Student: The target is Large ribosomal subunit protein uL15/eL18 domain-containing protein.

Target sequence: MGVDLKSGGRQRKSHRTAPKSNNVYLKLLVKLYSFLVRRTDSKFNKVILKRLFMSKINRPPLSLSRLGRYMEGKDGQIAVVVGTITDDVRLYEVPKLRVCALRFTETARARILKAGGEILTFDQLALQAPTGANTCLLRGRKNAREAVRHFGPAPGVPHSHTKPYVRSKGRKFEKARGRRSSKGYKC

Starting minibinder: SEEAERRMERLLRRIRREIREKVERGEDLKELFEKIVREVREFIRENRGNKELALEFVEMVAAGSFFIVEDESPEFYRFLDRLFDVFEEEQRQ

In silico complex, binder last:
């Protein structure tokens, strides 16, 4: 039940033989970094722990195009992302990157490896940069989340596309006719 | 130094292998943990002039153990604490 939600939705995984669910792995990472923060003064570990506690809203995915742009001028550094790396089909050339992340989409993984890059898990990161030497901590943009759609000019302002705050998300309010585009009434 | 870093890497690989083998066999880890703590202390003593390397080694052993030993027992956490306790003790000398 909860494992299905944490693993990025239920997958048809009839072939798994020695699996750790994303929930178990994430739990282990939290335990590790909680312990390290208690026993060390590493700011790198504190930031990682803080991000591991962040909700999905605060851990948006990072596309390959943004990853490449953020790593410009940082030759040889390992990009560390507490989150998911996604592919960007608009990106024609993927630069050679060394990336550590919680998850990679299959297409993103393939493209990183094809470009001659390297993918690391957090245990491999611990072997190569336990204190964060030669790493760059990155984070995806939060501007795509639902709350951000409510920022900006008031909904009644001409040419405003700001989503109004309503008292409920039910069919009497946000999903009412005239408020939801998916049902032909909103917009 | 390069020699100390290479020895650290060999120790890390061996430590990970030994823990993994006992976990796969379902064997008790207490004696192995005590051995590892002694080996960590020896490494720290051999490299007293390099506090950064010693701390890296301790952190690498701790992190590697978390991903192999999925047991959250008090014995496991005592082992992890002893790794850092040993580091702190040797820094005071």
């Amino acid at each position: 039940m909860g494992v299905d939600l944490k693993s990025g939705g239920r997958q048809r995984k009839s072939h798994r033989t020695a699996p750790k669910s994303n929930n178990v792995y994430l739990k282990l990472l939290v335990k590790l970094y909680s312990f390290l923060v208690r026993r060390t003064d590493s700011k790198f570990n504190k930031v990682i722990l803080k991000r591991l506690f962040m909700s999905k809203i605060n851990r948006p995915p990072l596309s390959l195009s943004r990853l490449g742009r953020y790593m410009e001028g940082k030759d040889g550094q390992i990009a560390v992302v507490v989150g998911t790396i996604t592919d960007d089909v608009r990106l024609y050339e993927v630069p050679k990157l060394r990336v550590c992340a919680l998850r990679f989409t299959e297409t993103a993984r393939a493209r990183i490896l094809k470009a001659g890059g390297e993918i690391l898990t957090f245990d491999q990161l611990a072997l190569q940069a336990p204190t964060g030497a030669n790493t760059c901590l990155l984070r995806g943009r939060k501007n795509a989340r639902e709350a951000v759609r409510h920022f900006g000019p008031a909904p009644g302002v001409p040419h405003s596309h700001t989503k109004p705050y309503v008292r409920s998300k039910g069919r009497k309010f946000e999903k009412a006719r005239g408020r939801r585009s998916s049902k032909g009434y909103k917009c | 130094s390069e020699e100390a870093e290479r020895r650290m890497e060999r120790l890390l690989r061996r430590i990970r292998r030994e823990i993994r083998e006992k976990v796969e066999r379902g064997e008790d880890l207490k004696e192995l943990f005590e051995k590892i703590v002694r080996e960590v202390r020896e490494f720290i003593r051999e490299n007293r002039g390099n506090k950064e390397l010693a701390l890296e080694f301790v952190e690498m052993v701790a992190a590697g153990s978390f991903f192999i030993v999925e047991d959250e027992s008090p014995e496991f956490y005592r082992f992890l604490d002893r790794l850092f306790d040993v580091f702190e003790e040797e820094q005071r000398q």

Tutor: Every structure and every effect on binding here is a computed prediction rather than a measurement.

Student: Would swapping the starting binder for the R16N/M60L variant be an improvement?

Tutor: No, a predicted setback. The binder's Arg16 originally rests against target Leu127, and its Met60 against target Pro130. Shorter side chains may reach these poorly, but the variant has no reliable placement, and neither mutation can be blamed alone. The starting design remains our baseline.

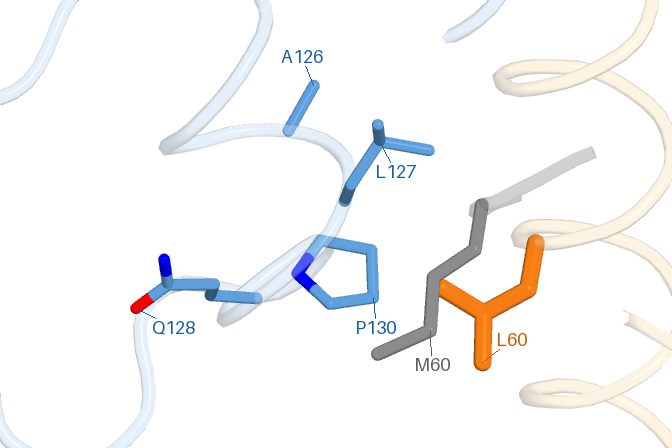
M60L is shown with the old side chain gray, the new one orange, and target residues including Leu127 and Pro130 blue. Each close-up shows one of several predicted models, with close polar atoms joined by dashes; the text follows the consensus of the predictions, so the two can differ.

Student: Does I44V/A62V strengthen or weaken the complex?

Tutor: It strengthens the modelled complex and becomes the baseline. In the binder's third helix, Ala62 only grazes target Phe35, whereas the larger Val62 packs against the ring. Binder Tyr77 also gains contact with that ring, while Glu59 loses target Thr40. Position 44 has no consistent target contact either way, so better hydrophobic packing at 62 is the likelier cause, though it is not isolated.

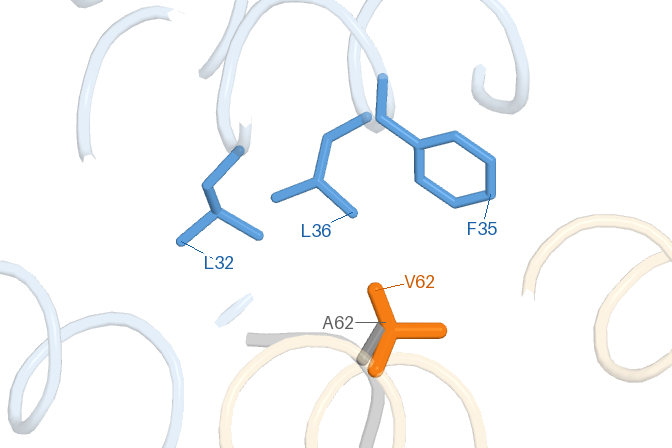
A62V is shown beside target Leu32, Phe35 and Leu36.

Student: What would you expect from D81V/F84L?

Tutor: Expect much weaker binding, so the baseline stays. In the binder's fourth helix, Asp81 forms salt bridges with target Arg38 and Arg39, while Phe84 lies against target Phe35, Leu36, Arg39 and Thr40. The variant has no dependable pose, perhaps because it gives up both a negative charge and a broad aromatic surface.

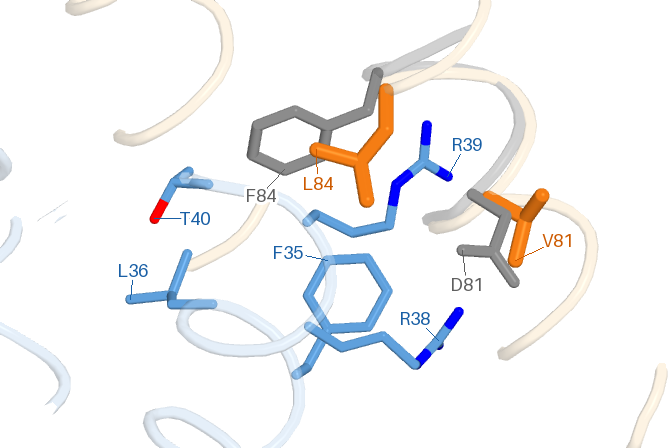
D81V/F84L is overlaid on the baseline pose near target Phe35, Arg38 and Arg39.

Student: Would D81P/D85L improve on the baseline?

Tutor: No, a large predicted setback, with no convincing placement. Binder Asp85 normally joins Asp81 in pairing with target Arg39, and both charges disappear. Proline may also distort the helix. We keep both aspartates.

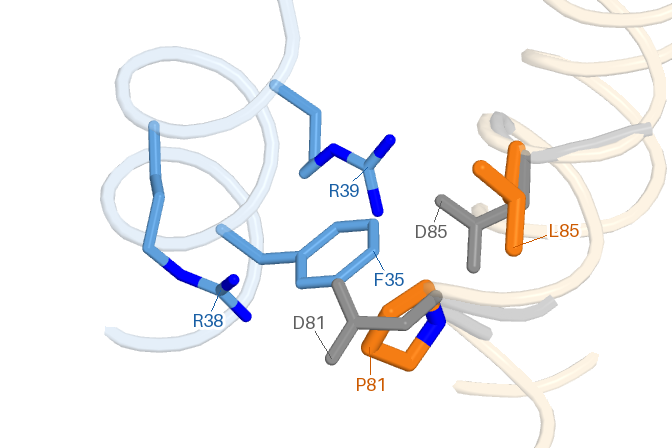
D81P/D85L is overlaid on the baseline pose near target Arg38 and Arg39.

Student: Does M60E/F66L tighten or loosen the complex?

Tutor: It is predicted to loosen it greatly, so we discard it. Binder Phe66 spans target Lys31, Leu32 and Phe35, which leucine may cover less well. Glutamate at 60 also puts a negative charge where methionine meets target Pro130. Either could matter, and the new contacts are too uncertain to tell.

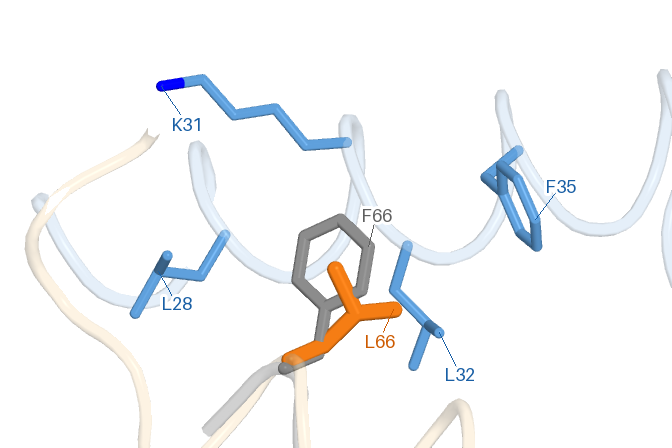
F66L is overlaid on the baseline pose near target Lys31, Leu32 and Phe35.

Student: What should I expect from R16Y/E56R?

Tutor: Expect roughly unchanged binding, and the same baseline. Binder Tyr16 loses the arginine's contact with target Leu127, and position 56 goes from brushing target Pro130 to brushing Leu127. Binder Met60 also slips off that proline. This suggests the contact from position 16 is dispensable.

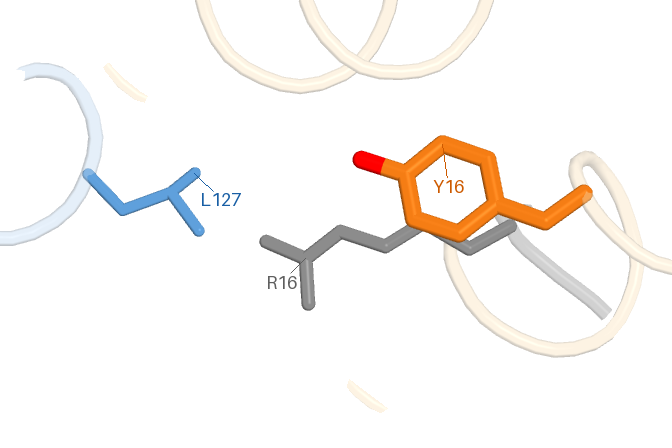
R16Y is shown with target Leu127.

Student: Would switching to Y77E/D85E help?

Tutor: No, the prediction is far worse, and we leave it behind. Binder Tyr77 packs against target Phe35, for which glutamate is probably a poor partner. Glu85 keeps the charge that pairs with target Arg39, but its extra length could upset the geometry. No trustworthy pose emerges to settle this.

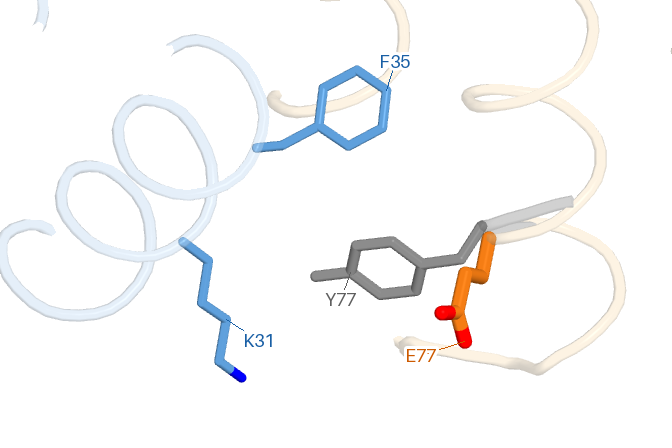
Y77E is overlaid on the baseline pose near target Lys31 and Phe35.

Student: Does D81Q alone strengthen or weaken binding?

Tutor: It sharply weakens predicted binding, leaving no reliable pose, so Asp81 stays. That binder residue bridges target Arg38 and Arg39, with a backbone hydrogen bond to the latter. Glutamine can form hydrogen bonds but is neutral, so this round suggests the charge matters.

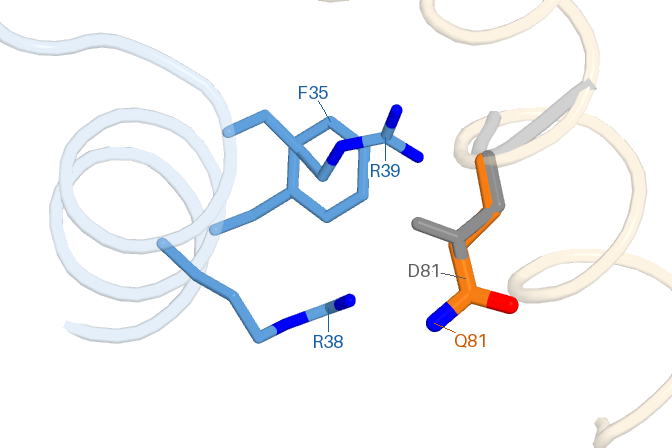
D81Q is overlaid on the baseline pose near target Phe35, Arg38 and Arg39.

Student: What would happen with V62M/D85Y?

Tutor: Much weaker binding is expected, and the baseline holds. Methionine may be too long for the space where binder Val62 meets target Phe35, and tyrosine cannot reproduce the salt bridge from Asp85 to target Arg39. The placement is uncertain, and the two effects cannot be separated.

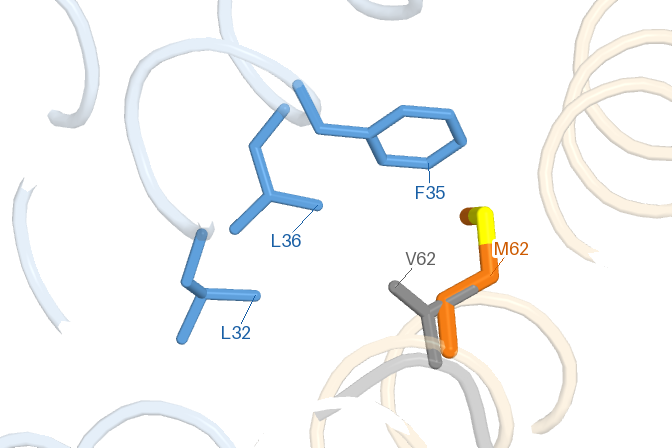
V62M is overlaid on the baseline pose near target Leu32, Phe35 and Leu36.

Student: Would A63W/E88Q make a better baseline?

Tutor: No, it is a computed step backward. Binder Ala63 sits against target Leu32 and Ala126. Tryptophan reaches target Tyr25, Leu28, Leu29, Leu32 and Asp123, but with the binder in a different pose, so its bulk may force a less favorable fit. Meanwhile, the salt bridge from binder position 88 to target Arg39 becomes a hydrogen bond, which may also contribute.

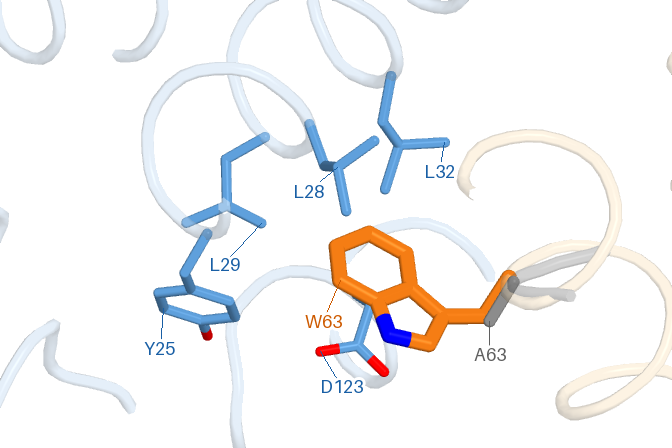
A63W is shown near target Tyr25, Leu32 and Asp123, with the old binder laid onto the new pose.

Student: Does E59F strengthen or weaken the complex?

Tutor: It weakens the modelled complex greatly and is dropped. Binder Glu59, in the third helix, leans on target Pro130. A rigid ring may not fit there, though no clear pose is available to confirm that.

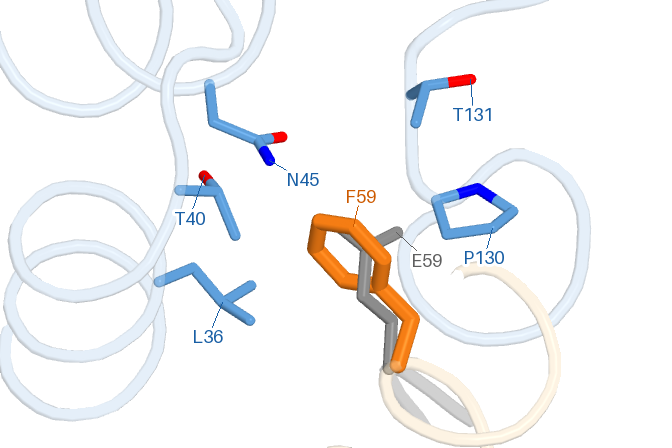
E59F is shown near target Leu36, Thr40, Pro130 and Thr131.

Student: And what would you expect from E59M?

Tutor: Expect stronger binding, probably, and we carry it forward. Where glutamate packs against only target Pro130, methionine also reaches Leu36, Thr40 and Thr131. A flexible, nonpolar chain seems to settle into a space that suits neither charged glutamate nor bulky phenylalanine as well.

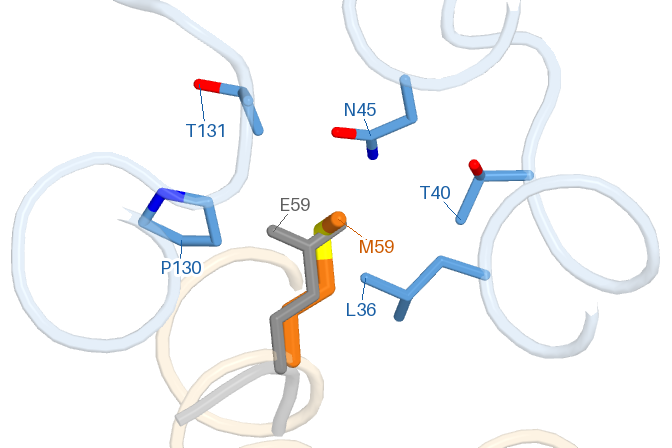
E59M is shown near target Leu36, Thr40, Pro130 and Thr131.

Student: Would trading this baseline for E72H/E88I gain anything?

Tutor: No, it is a lateral change in the predictions, and we pass on it. Glu72, in a binder loop, pairs with target Lys31, and Glu88 with target Arg39. Their replacements make only glancing contacts, so these salt bridges appear to add little, perhaps because water competes for the charges.

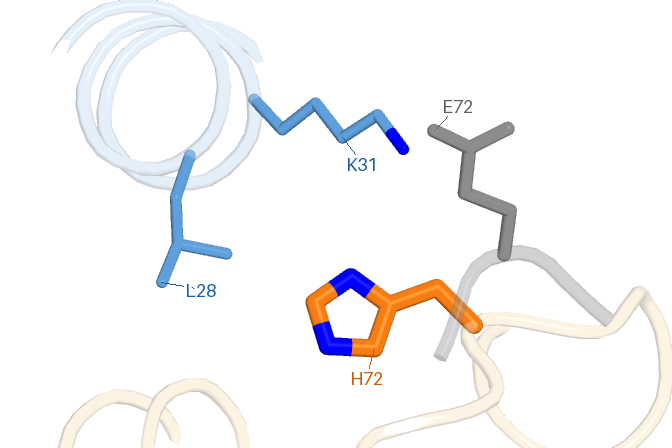
E72H is shown beside target Leu28 and Lys31.

Student: Does M60R/L80Y make the complex stronger or weaker?

Tutor: Stronger, by prediction, and both mutations join the baseline. Binder Arg60 keeps methionine's packing against target Leu127 and Pro130 and adds a hydrogen bond to the Leu127 backbone. Binder Tyr80 meets target Phe35 as leucine does, now with an aromatic ring, while Ala63 loses touch with target Leu32. Either mutation could supply the gain.

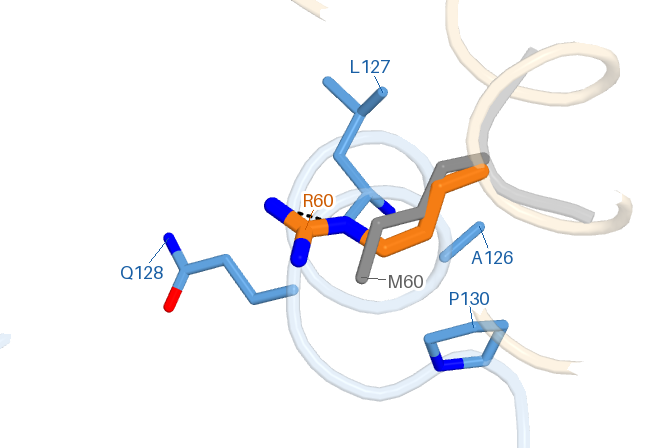
M60R is shown near target Ala126, Leu127, Gln128 and Pro130.

Student: What do you expect if we apply R60V/D81E?

Tutor: Expect about the same binding, so the baseline is unchanged. Binder Val60 keeps the packing without the hydrogen bond, suggesting that bond is optional. Glu81 loses the backbone hydrogen bond but still bridges target Arg38 and Arg39 and touches Phe35, consistent with charge being what counts. Binder Ala63 also regains target Leu32, and Phe67 picks up target Tyr25, which could mask small losses.

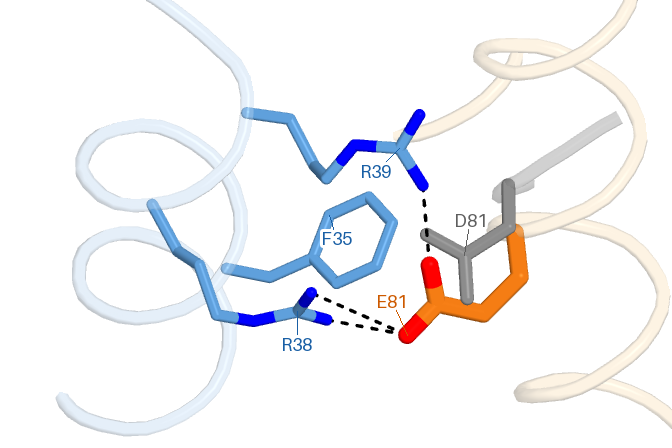
D81E is shown beside target Phe35, Arg38 and Arg39.

Student: Which design comes out best overall?

Tutor: The one carrying I44V/E59M/M60R/A62V/L80Y, which has a confidently modelled interface and is predicted to bind far better than the start.

Its sequence: SEEAERRMERLLRRIRREIREKVERGEDLKELFEKIVREVREFVRENRGNKELALEFVMRVVAGSFFIVEDESPEFYRFYDRLFDVFEEEQRQ

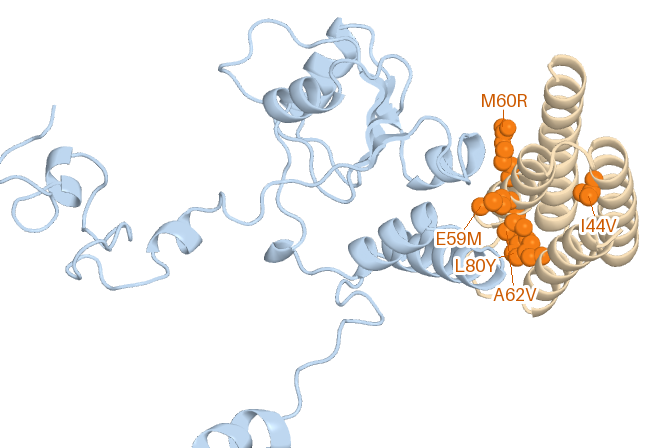
The whole final complex shows the target in pale blue, the binder in pale orange and the changed side chains as orange spheres.

Student: So what does this target want from a binder?

Tutor: The predictions favor hydrophobic packing beside an acidic patch. The clearest needs are a negative charge at binder position 81, facing target Arg38 and Arg39, and a flexible nonpolar residue such as methionine at 59, between target Leu36 and Pro130. Single mutations support both.

Paired mutations give less certain support for surrounding target Phe35 with binder Val62, Tyr77, Tyr80 and Phe84, and for keeping Phe66 against target Leu32, Asp85 by target Arg39, and a small residue at 63. Arginine or valine at 60 can cover target Leu127 and Pro130, while binder positions 16, 56, 72 and 88 look more forgiving.

Avoid neutralizing position 81 or putting phenylalanine at 59, and be wary of shrinking the interface aromatics or placing acids against the target's nonpolar surface.